User: An arginine on a helix of my target, a nuclear transport factor 2 family protein from Piscinibacter, meets both chains of an antibody Fv. What does the site look like?

Target: MKTTETDVLCHSPEAAVRSLQAAYRRGDLEAAVRCQDFRSEAILRMRRQAISFDAEAIERKARSLELSFRQATVERWPDFEGVTSTITSVEQIFDEFYMAIETGTVGACTYVRTLHLSWIGNRWSVLGAMHRPCTHG

Starting Fv: VH: QVQLVQSGAEVKKPGSSVKVSCEASGVTINDSAFSWVRQAPGQGLEWMGGIDPNFGEINYAQKFQGRVTITADGLTSTVYMELSRLRSEDTAVYFCARADNILGFLVDALDIWGQGTMVTVSA VL: DIQMTQSPSSLSASVGDRVTITCRASQSISRYLNWYQQKPGKAPSLLIFSASSLQSGVPSRFSGSGSGTDFTLTISSLQPEDFATYYCQQSLLLPLTFGQGTKVEIK

Co-folded model of the target and the binder:
């Protein structure tokens, strides 16, 4: 599917992943940021650590995660040229949180990995930064 | 290739501290989370804690809280673990291990391991 | 903490046998379960992540299944190089926890 480089097409797990990959390929940081859900990522991380939290703590963590994402992406821009992938399964963990299995290829390399997604506000978003697969030389 | 190379074996007296290094090559440490896992002779695997250098997030198992310190140096691509107030039951092989997920959360599949560092604590 | 219990603690089998090792979590961990192989004197190596995904370079005779609390590692046709101790590990909550291990000995 050819689409404008917008986040309005994040109506499926695959669309969210493709939108982020496309943002990386064209060097569009703000588009990449829009593919993320830093608030949901913050909640997931804090629950995992058994940290007691309130709305202010969640928002502070989410802002910290966004700043780290922006800095890391600018310092080392992910290269998604030649990456072709599909989402082969999606499983809800709890609430808005989902685990997805991604399979794909880069050149002669095939890979399988786990991605994390949120479904909230009729939108799929990626949780955490997504790196180029098969980074071995 | 991607490798984790740890510092050499140590013999320590009770009450002292040990600092083990883990140098990563072939991977930028900011793209990975790192864990320290120990194994006493003849025993199973025990997670001590981990660090995600990209976010500066550090977590310790409660058992080691207050005795363990994990740090990372992005310039040298090295992760460190320091264990203080050593006792004979701290005698173990200490492994560093890398998780190939973006933020080190939830998957934490330790796909690359250092060779291990034997720490012997004896009077 | 999430407790991981492996069964059996040890087993002996012949080359060519189908070997099954189970791992039970004290609470649901969805598919956040990894399997490792460790040979004497060596670091563990990752076999399976996310319950059933085979790590690159791992022989296809290894497979994993399960979700929730009950998980299984299967070796379809045991080979001499599979003599090792196998560990499961959950990654849903911190601290990360391992099963106590299953030692596989070849008769």
């Amino acid at each position: 599917m050819k689409t404008t480089e917008t986040d309005v097409l994040c109506h499926s797990p695959e669309a969210a992943v493709r939108s982020l990959q496309a943002a990386y390929r064209r060097g569009d940081l703000e588009a990449a940021v829009r593919c993320q859900d830093f608030r949901s990522e913050a909640i997931l991380r804090m629950r995992r650590q058994a940290i007691s939290f309130d709305a202010e703590a969640i928002e502070r963590k989410a802002r910290s995660l966004e700043l780290s994402f922006r800095q890391a992406t600018v310092e080392r821009w992910p290269d998604f040229e030649g990456v072709t992938s599909t989402i082969t399964s999606v499983e809800q963990i709890f609430d808005e949180f989902y685990m997805a299995i991604e399979t794909g290829t880069v050149g002669a390399c095939t890979y399988v990995r786990t991605l994390h997604l949120s479904w909230i506000g009729n939108r799929w978003s990626v949780l955490g930064a997504m790196h180029r697969p098969c980074t071995h030389g | 290739q991607v490798q984790l190379v740890q510092s050499g074996a140590e013999v320590k007296k009770p009450g002292s501290s040990v600092k083990v290094s883990c140098e990563a090559s072939g991977v930028t440490i900011n793209d990975s989370a790192f864990s320290w896992v120990r194994q006493a002779p003849g025993q199973g695997l025990e997670w001590m804690g981990g660090i995600d250098p990209n976010f500066g997030e550090i977590n310790y198992a409660q058992k080691f809280q207050g005795r363990v310190t994990i740090t990372a140096d992005g310039l040298t691509s090295t992760v460190y673990m320091e264990l203080s107030r050593l006792r004979s039951e701290d005698t173990a092989v200490y492994f560093c291990a890398r998780a190939d997920n973006i933020l080190g959360f939830l998957v934490d599949a330790l796909d690359i391991w250092g060779q291990g560092t034997m720490v012997t604590v004896s009077a | 903490d999430i407790q991981m219990t492996q069964s059996p603690s040890s087993l002996s089998a012949s080359v060519g046998d189908r070997v099954t090792i189970t791992c039970r979590a004290s609470q649901s961990i969805s598919r956040y379960l990894n399997w490792y192989q460790q040979k004497p004197g060596k670091a563990p190596s990752l076999l399976i992540f996310s319950a059933s995904s085979l790590q690159s370079g791992v022989p296809s005779r290894f497979s994993g299944s399960g979700s929730g609390t009950d998980f299984t590692l299967t070796i379809s046709s045991l080979q001499p190089e599979d003599f090792a101790t196998y560990y499961c590990q959950q990654s849903l909550l911190l601290p990360l926890t391992f099963g106590q291990g299953t030692k596989v000995e070849i008769k």

Expert: That is R48, held between CDR-H3 and CDR-L3. The target's R45, K61 and R76 pair with acidic heavy-chain residues, while its strands present E91, I93, M99 and H116 to the light chain. Every structure and binding outcome here is a computational prediction, with no assay behind it. Numbering is sequential along each chain, and a candidate replaces the incumbent, the best design so far, only by ranking higher.

User: What does light-chain S91D do?

Expert: The serine has a backbone hydrogen bond with target R48. The candidate ranks level with the start. Aspartate only grazes R48, so the added charge apparently finds no useful partner.

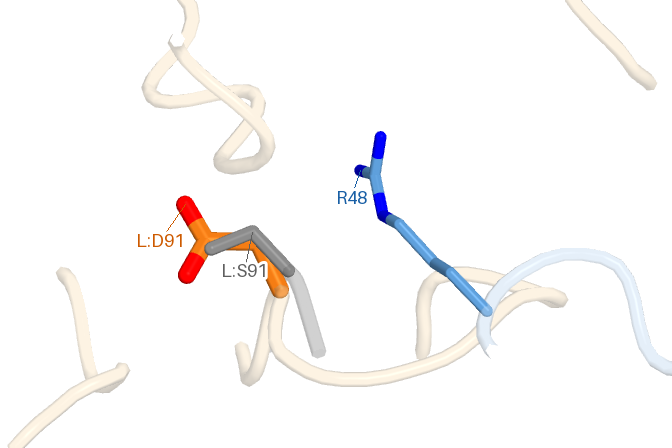
Light-chain S91D beside target R48, with the old side chain gray, the new one orange and target residues blue. Dashes in these pictures mark polar contacts in a single prediction; the discussion ignores those that don't recur across predictions.

User: And light-chain R31L?

Expert: The arginine lies against target E91 and M99, forming a salt bridge with E91. The ranking holds steady. Leucine still touches both without the bridge, suggesting that this charge pair is dispensable.

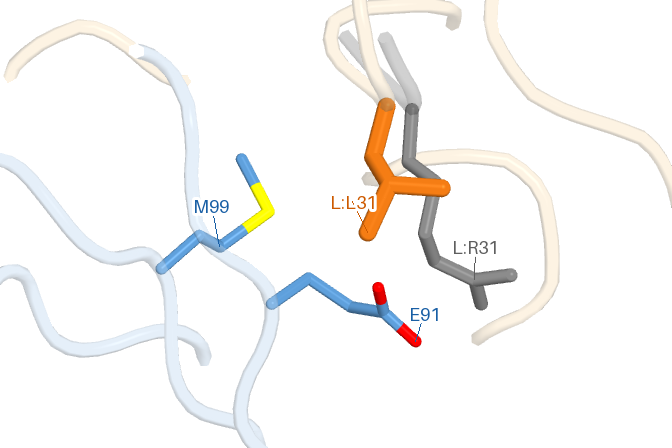
Light-chain R31L with target E91 and M99.

User: What about heavy-chain F55H + light-chain L94I?

Expert: F55 rests on target L65 and S68, while L94 touches target R48 and bonds to it backbone to backbone. The pair is predicted to stabilize the complex and becomes the incumbent. Histidine keeps L65, hydrogen-bonds to target R45 and adds a backbone bond with target K61. Isoleucine preserves the leucine's contacts, and light-chain L92 gains a backbone bond with R48. A polar partner for R45 plausibly helps, though neither mutation is tested alone.

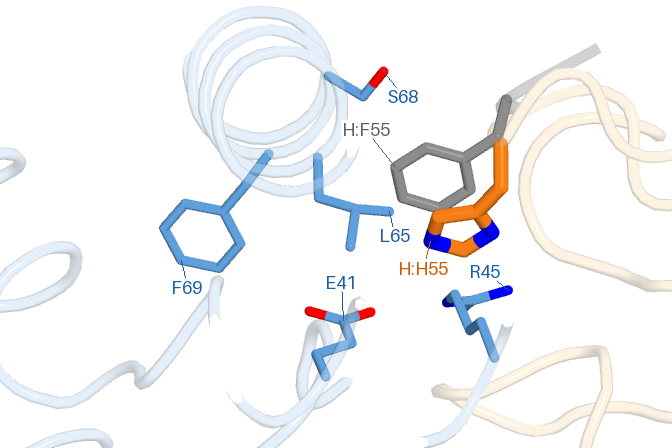
Heavy-chain F55H among target R45, L65 and S68.

User: How does heavy-chain L103I fare?

Expert: The leucine contacts target E41, H116 and L127. This candidate ties with the incumbent. Isoleucine merely brushes target H116, L127 and G128, so close packing here may contribute little.

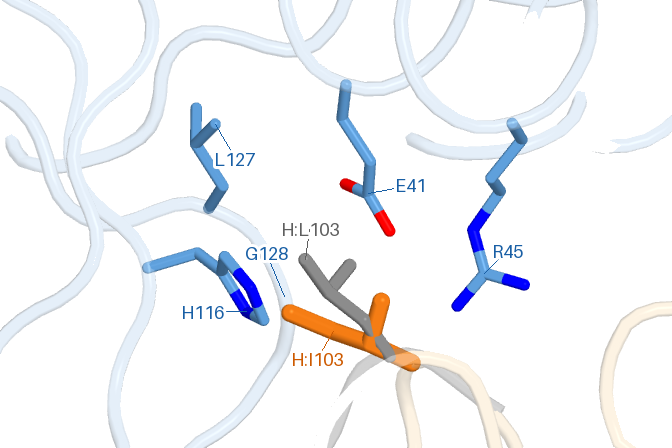
Heavy-chain L103I near target E41, H116 and L127.

User: And heavy-chain F105K?

Expert: The phenylalanine leans on target R45 and has a backbone bond with R48. Predicted stability is essentially unchanged. Lysine lies against target T114 instead, while heavy-chain L106 picks up R45, perhaps compensating.

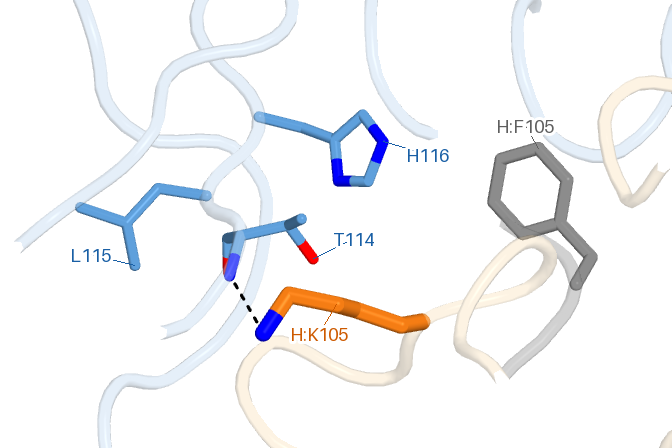
Heavy-chain F105K near target T114 and H116, with the old binder overlaid on the new pose.

User: What comes of heavy-chain D111E + light-chain R31P?

Expert: D111 has no lasting target contact, and R31 meets target E91 and M99. The pair ranks alongside the incumbent. Glutamate also stays unengaged, while proline touches target E91, I93 and M99. Again the salt bridge looks optional.

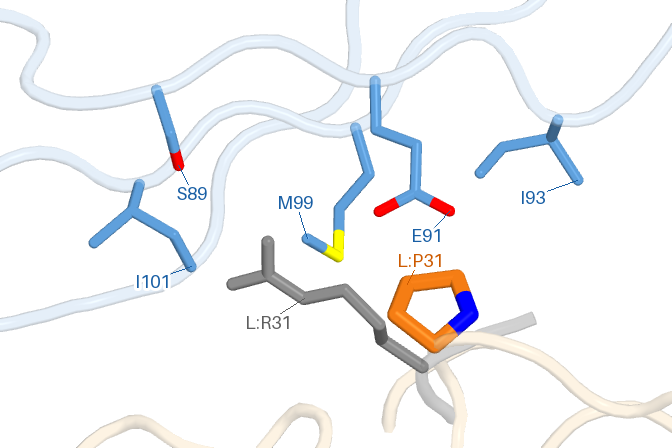
Light-chain R31P with target E91, I93 and M99.

User: And heavy-chain L106I + light-chain S53I?

Expert: L106 sits against target R48 and H116, and S53 scarcely reaches target I101 and V112. This candidate outperforms the incumbent in silico, so both mutations carry forward. I106 retains H116, and I53 settles onto I101 and V112, although light-chain F49 loses target V112 and R113. Covering two aliphatic residues with isoleucine is a plausible source of the gain, but the mutations' effects cannot be separated.

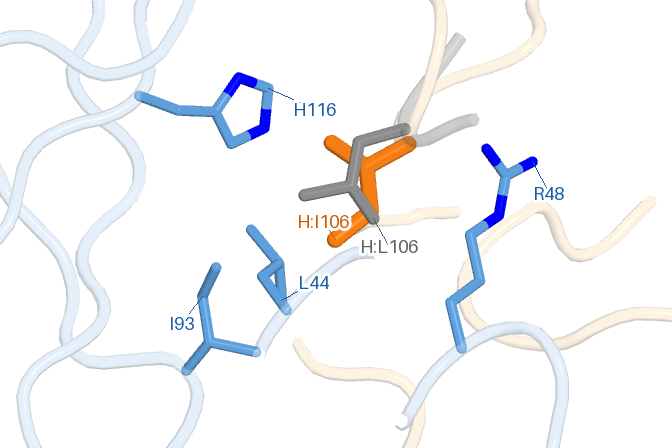
Heavy-chain L106I among target L44, R48 and H116.

User: What happens with heavy-chain F105Y?

Expert: The phenylalanine now touches target L44 and R45 and keeps its backbone bond with R48. The ranking stays about the same. Tyrosine makes no persistent contact, which, like the lysine result, suggests that the interface depends little on this side chain.

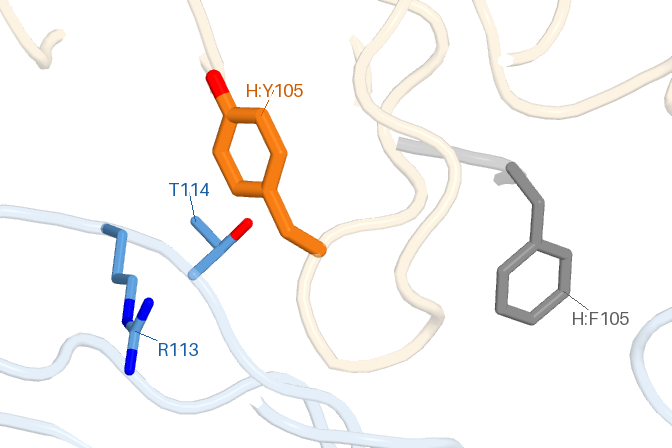
Heavy-chain F105Y near target R113 and T114, with the old binder overlaid on the new pose.

User: And light-chain I94H?

Expert: The isoleucine contacts target R48 and Q49 and shares a backbone-to-backbone bond with R48. The result is a tie. Histidine keeps Q49 and that bond, which needs no particular side chain and may explain the tolerance.

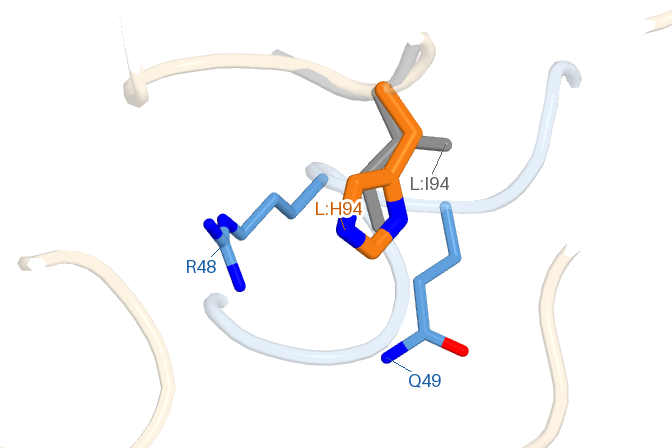
Light-chain I94H beside target R48 and Q49.

User: How about heavy-chain I106V + light-chain S30D?

Expert: I106 rests on target H116, and S30 hydrogen-bonds to target E91. The pair is predicted to destabilize the complex and is dropped. Valine shifts to target R48 and aspartate to target I93, while heavy-chain contacts with target L44, Q49 and K61 are lost. Repulsion between aspartate and E91 could be responsible, as could valine's shorter reach.

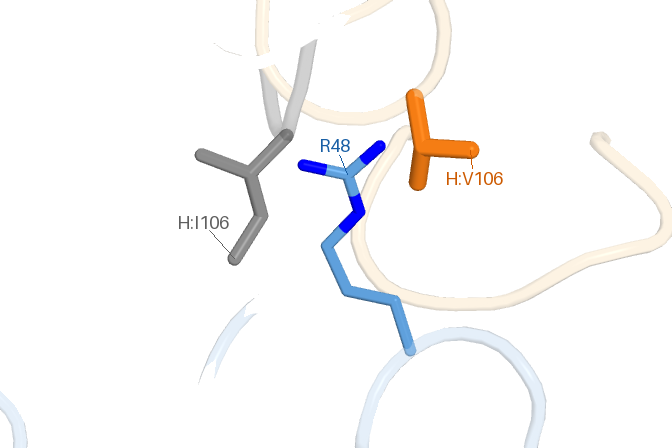
Heavy-chain I106V beside target R48, with the old binder overlaid on the new pose.

User: What does heavy-chain H55D do?

Expert: The histidine engages target R45, K61 and L65. The candidate ranks on a par with the incumbent, so histidine stays. Aspartate trades those contacts for a salt bridge with R45, consistent with either polar residue serving that arginine.

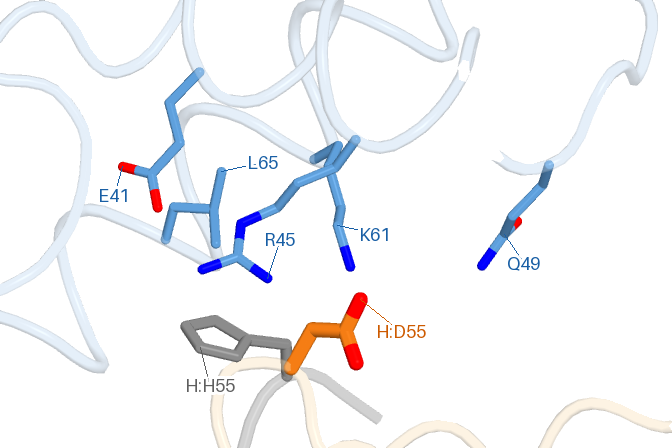
Heavy-chain H55D among target R45, K61 and L65.

User: And heavy-chain D52L + light-chain S91D?

Expert: D52 forms a salt bridge with target R45, while S91 now only skims target R48. This candidate ranks far lower and is discarded. Leucine finds no stable contact, D91 makes a backbone bond with R48, and heavy-chain H55 loses target K61 and L65. Since S91D alone is neutral in the starting design, removing the charged partner of R45 is the likelier cause.

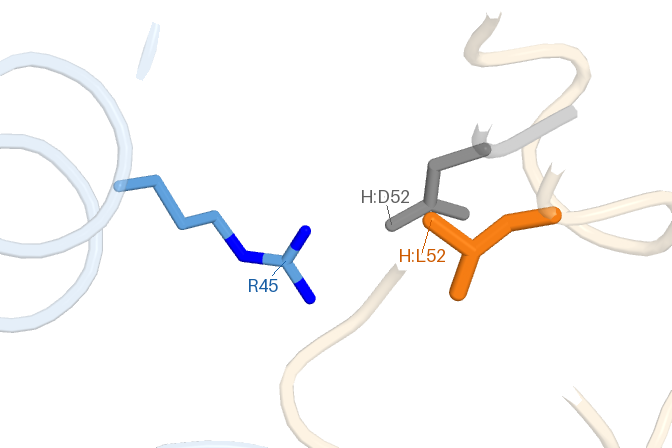
Heavy-chain D52L beside target R45.

User: What about heavy-chain V107I + light-chain Y32W?

Expert: V107 lightly touches target T114. Y32 lies on target I93, M99 and H116, hydrogen-bonding to the last. The pair underperforms in silico, leaving the incumbent in place. Isoleucine reaches H116, tryptophan keeps I93 and M99, and both press on target R48, while heavy-chain F105 loses target L44 and R45. Extra bulk from either mutation may crowd the space around R48.

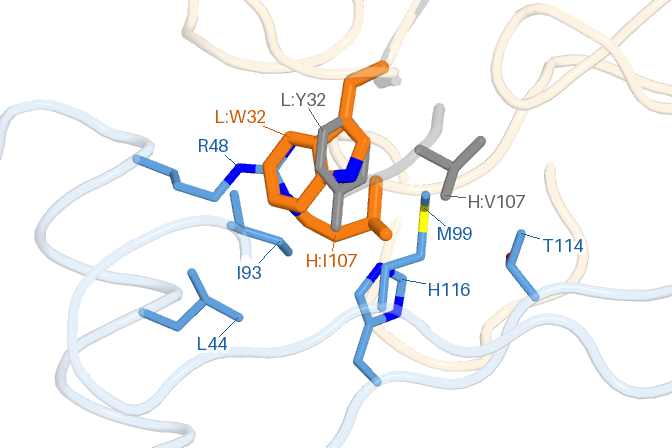
Heavy-chain V107I + light-chain Y32W among target R48, I93, M99 and H116.

User: And heavy-chain D100G + light-chain Y32L?

Expert: D100 has no consistent target contact, and Y32 meets target I93, M99 and H116. Predicted stability hardly moves. Glycine stays unengaged, leucine keeps only I93, and heavy-chain D108 loses its salt bridge with target R48. The contacts do not explain why these losses are tolerated.

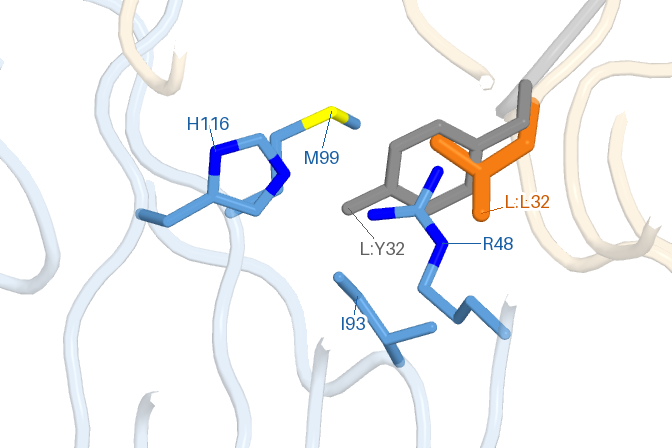
Light-chain Y32L with target I93, M99 and H116.

User: How does light-chain S50Y fare?

Expert: The serine makes only glancing contact with target T114. The candidate ranks higher and becomes the incumbent. Tyrosine spreads across target M99, I101 and T114, although light-chain S30 loses its bond to target E91 and light-chain R31 leaves M99. This mutation stands alone, so it earns the credit, probably because its ring covers a largely nonpolar surface that serine is too small to span.

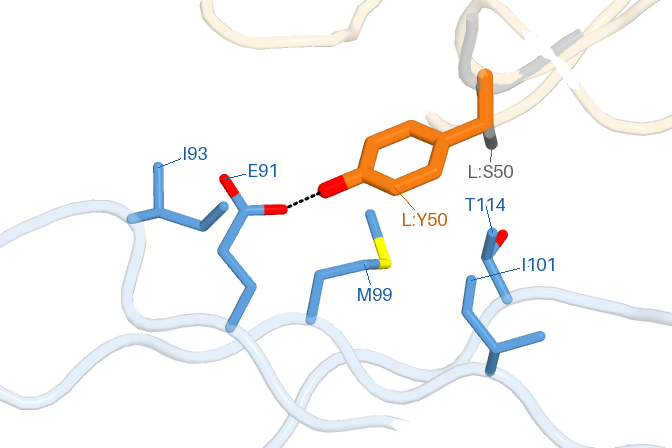
Light-chain S50Y with target M99, I101 and T114.

User: Which design is best overall?

Expert: The one carrying heavy-chain F55H + L106I and light-chain S50Y + S53I + L94I. It ranks far higher than the start, and its interface is predicted with confidence.

Final Fv: VH: QVQLVQSGAEVKKPGSSVKVSCEASGVTINDSAFSWVRQAPGQGLEWMGGIDPNHGEINYAQKFQGRVTITADGLTSTVYMELSRLRSEDTAVYFCARADNILGFIVDALDIWGQGTMVTVSA VL: DIQMTQSPSSLSASVGDRVTITCRASQSISRYLNWYQQKPGKAPSLLIFYASILQSGVPSRFSGSGSGTDFTLTISSLQPEDFATYYCQQSLLIPLTFGQGTKVEIK

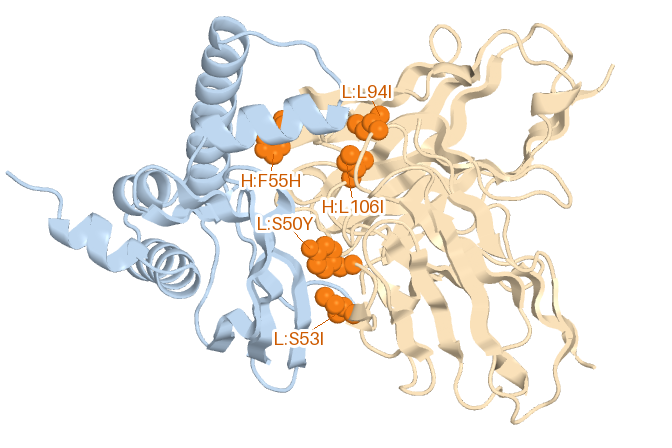
The final complex, with the target pale blue, the binder pale orange and side chains that differ from the start as orange spheres.

User: So what does this target want from a binder?

Expert: Against the target's basic helical face, the predictions favor acidic and polar side chains. Target R45 takes aspartate at heavy-chain 52, glutamate at 57, and histidine or aspartate at 55. Heavy-chain D31 pairs with target R76, though like E57 it is never varied. Target R48 is held by backbone bonds with light-chain 91 and 94, and by aliphatic side chains at light-chain 93 and heavy-chain 106.

Over target M99, I101, V112 and T114, the predictions favor hydrophobic cover: tyrosine at light-chain 50 and, on evidence from a paired mutation, isoleucine at 53. Light-chain 31 and heavy-chain 103 and 105 tolerate the substitutions tried.

Above all, they argue against a nonpolar replacement for heavy-chain D52. With less certainty about which mutation is responsible, they also disfavor enlarging heavy-chain 107 and light-chain 32 together, or shortening heavy-chain 106 while placing an acid at light-chain 30, near target E91.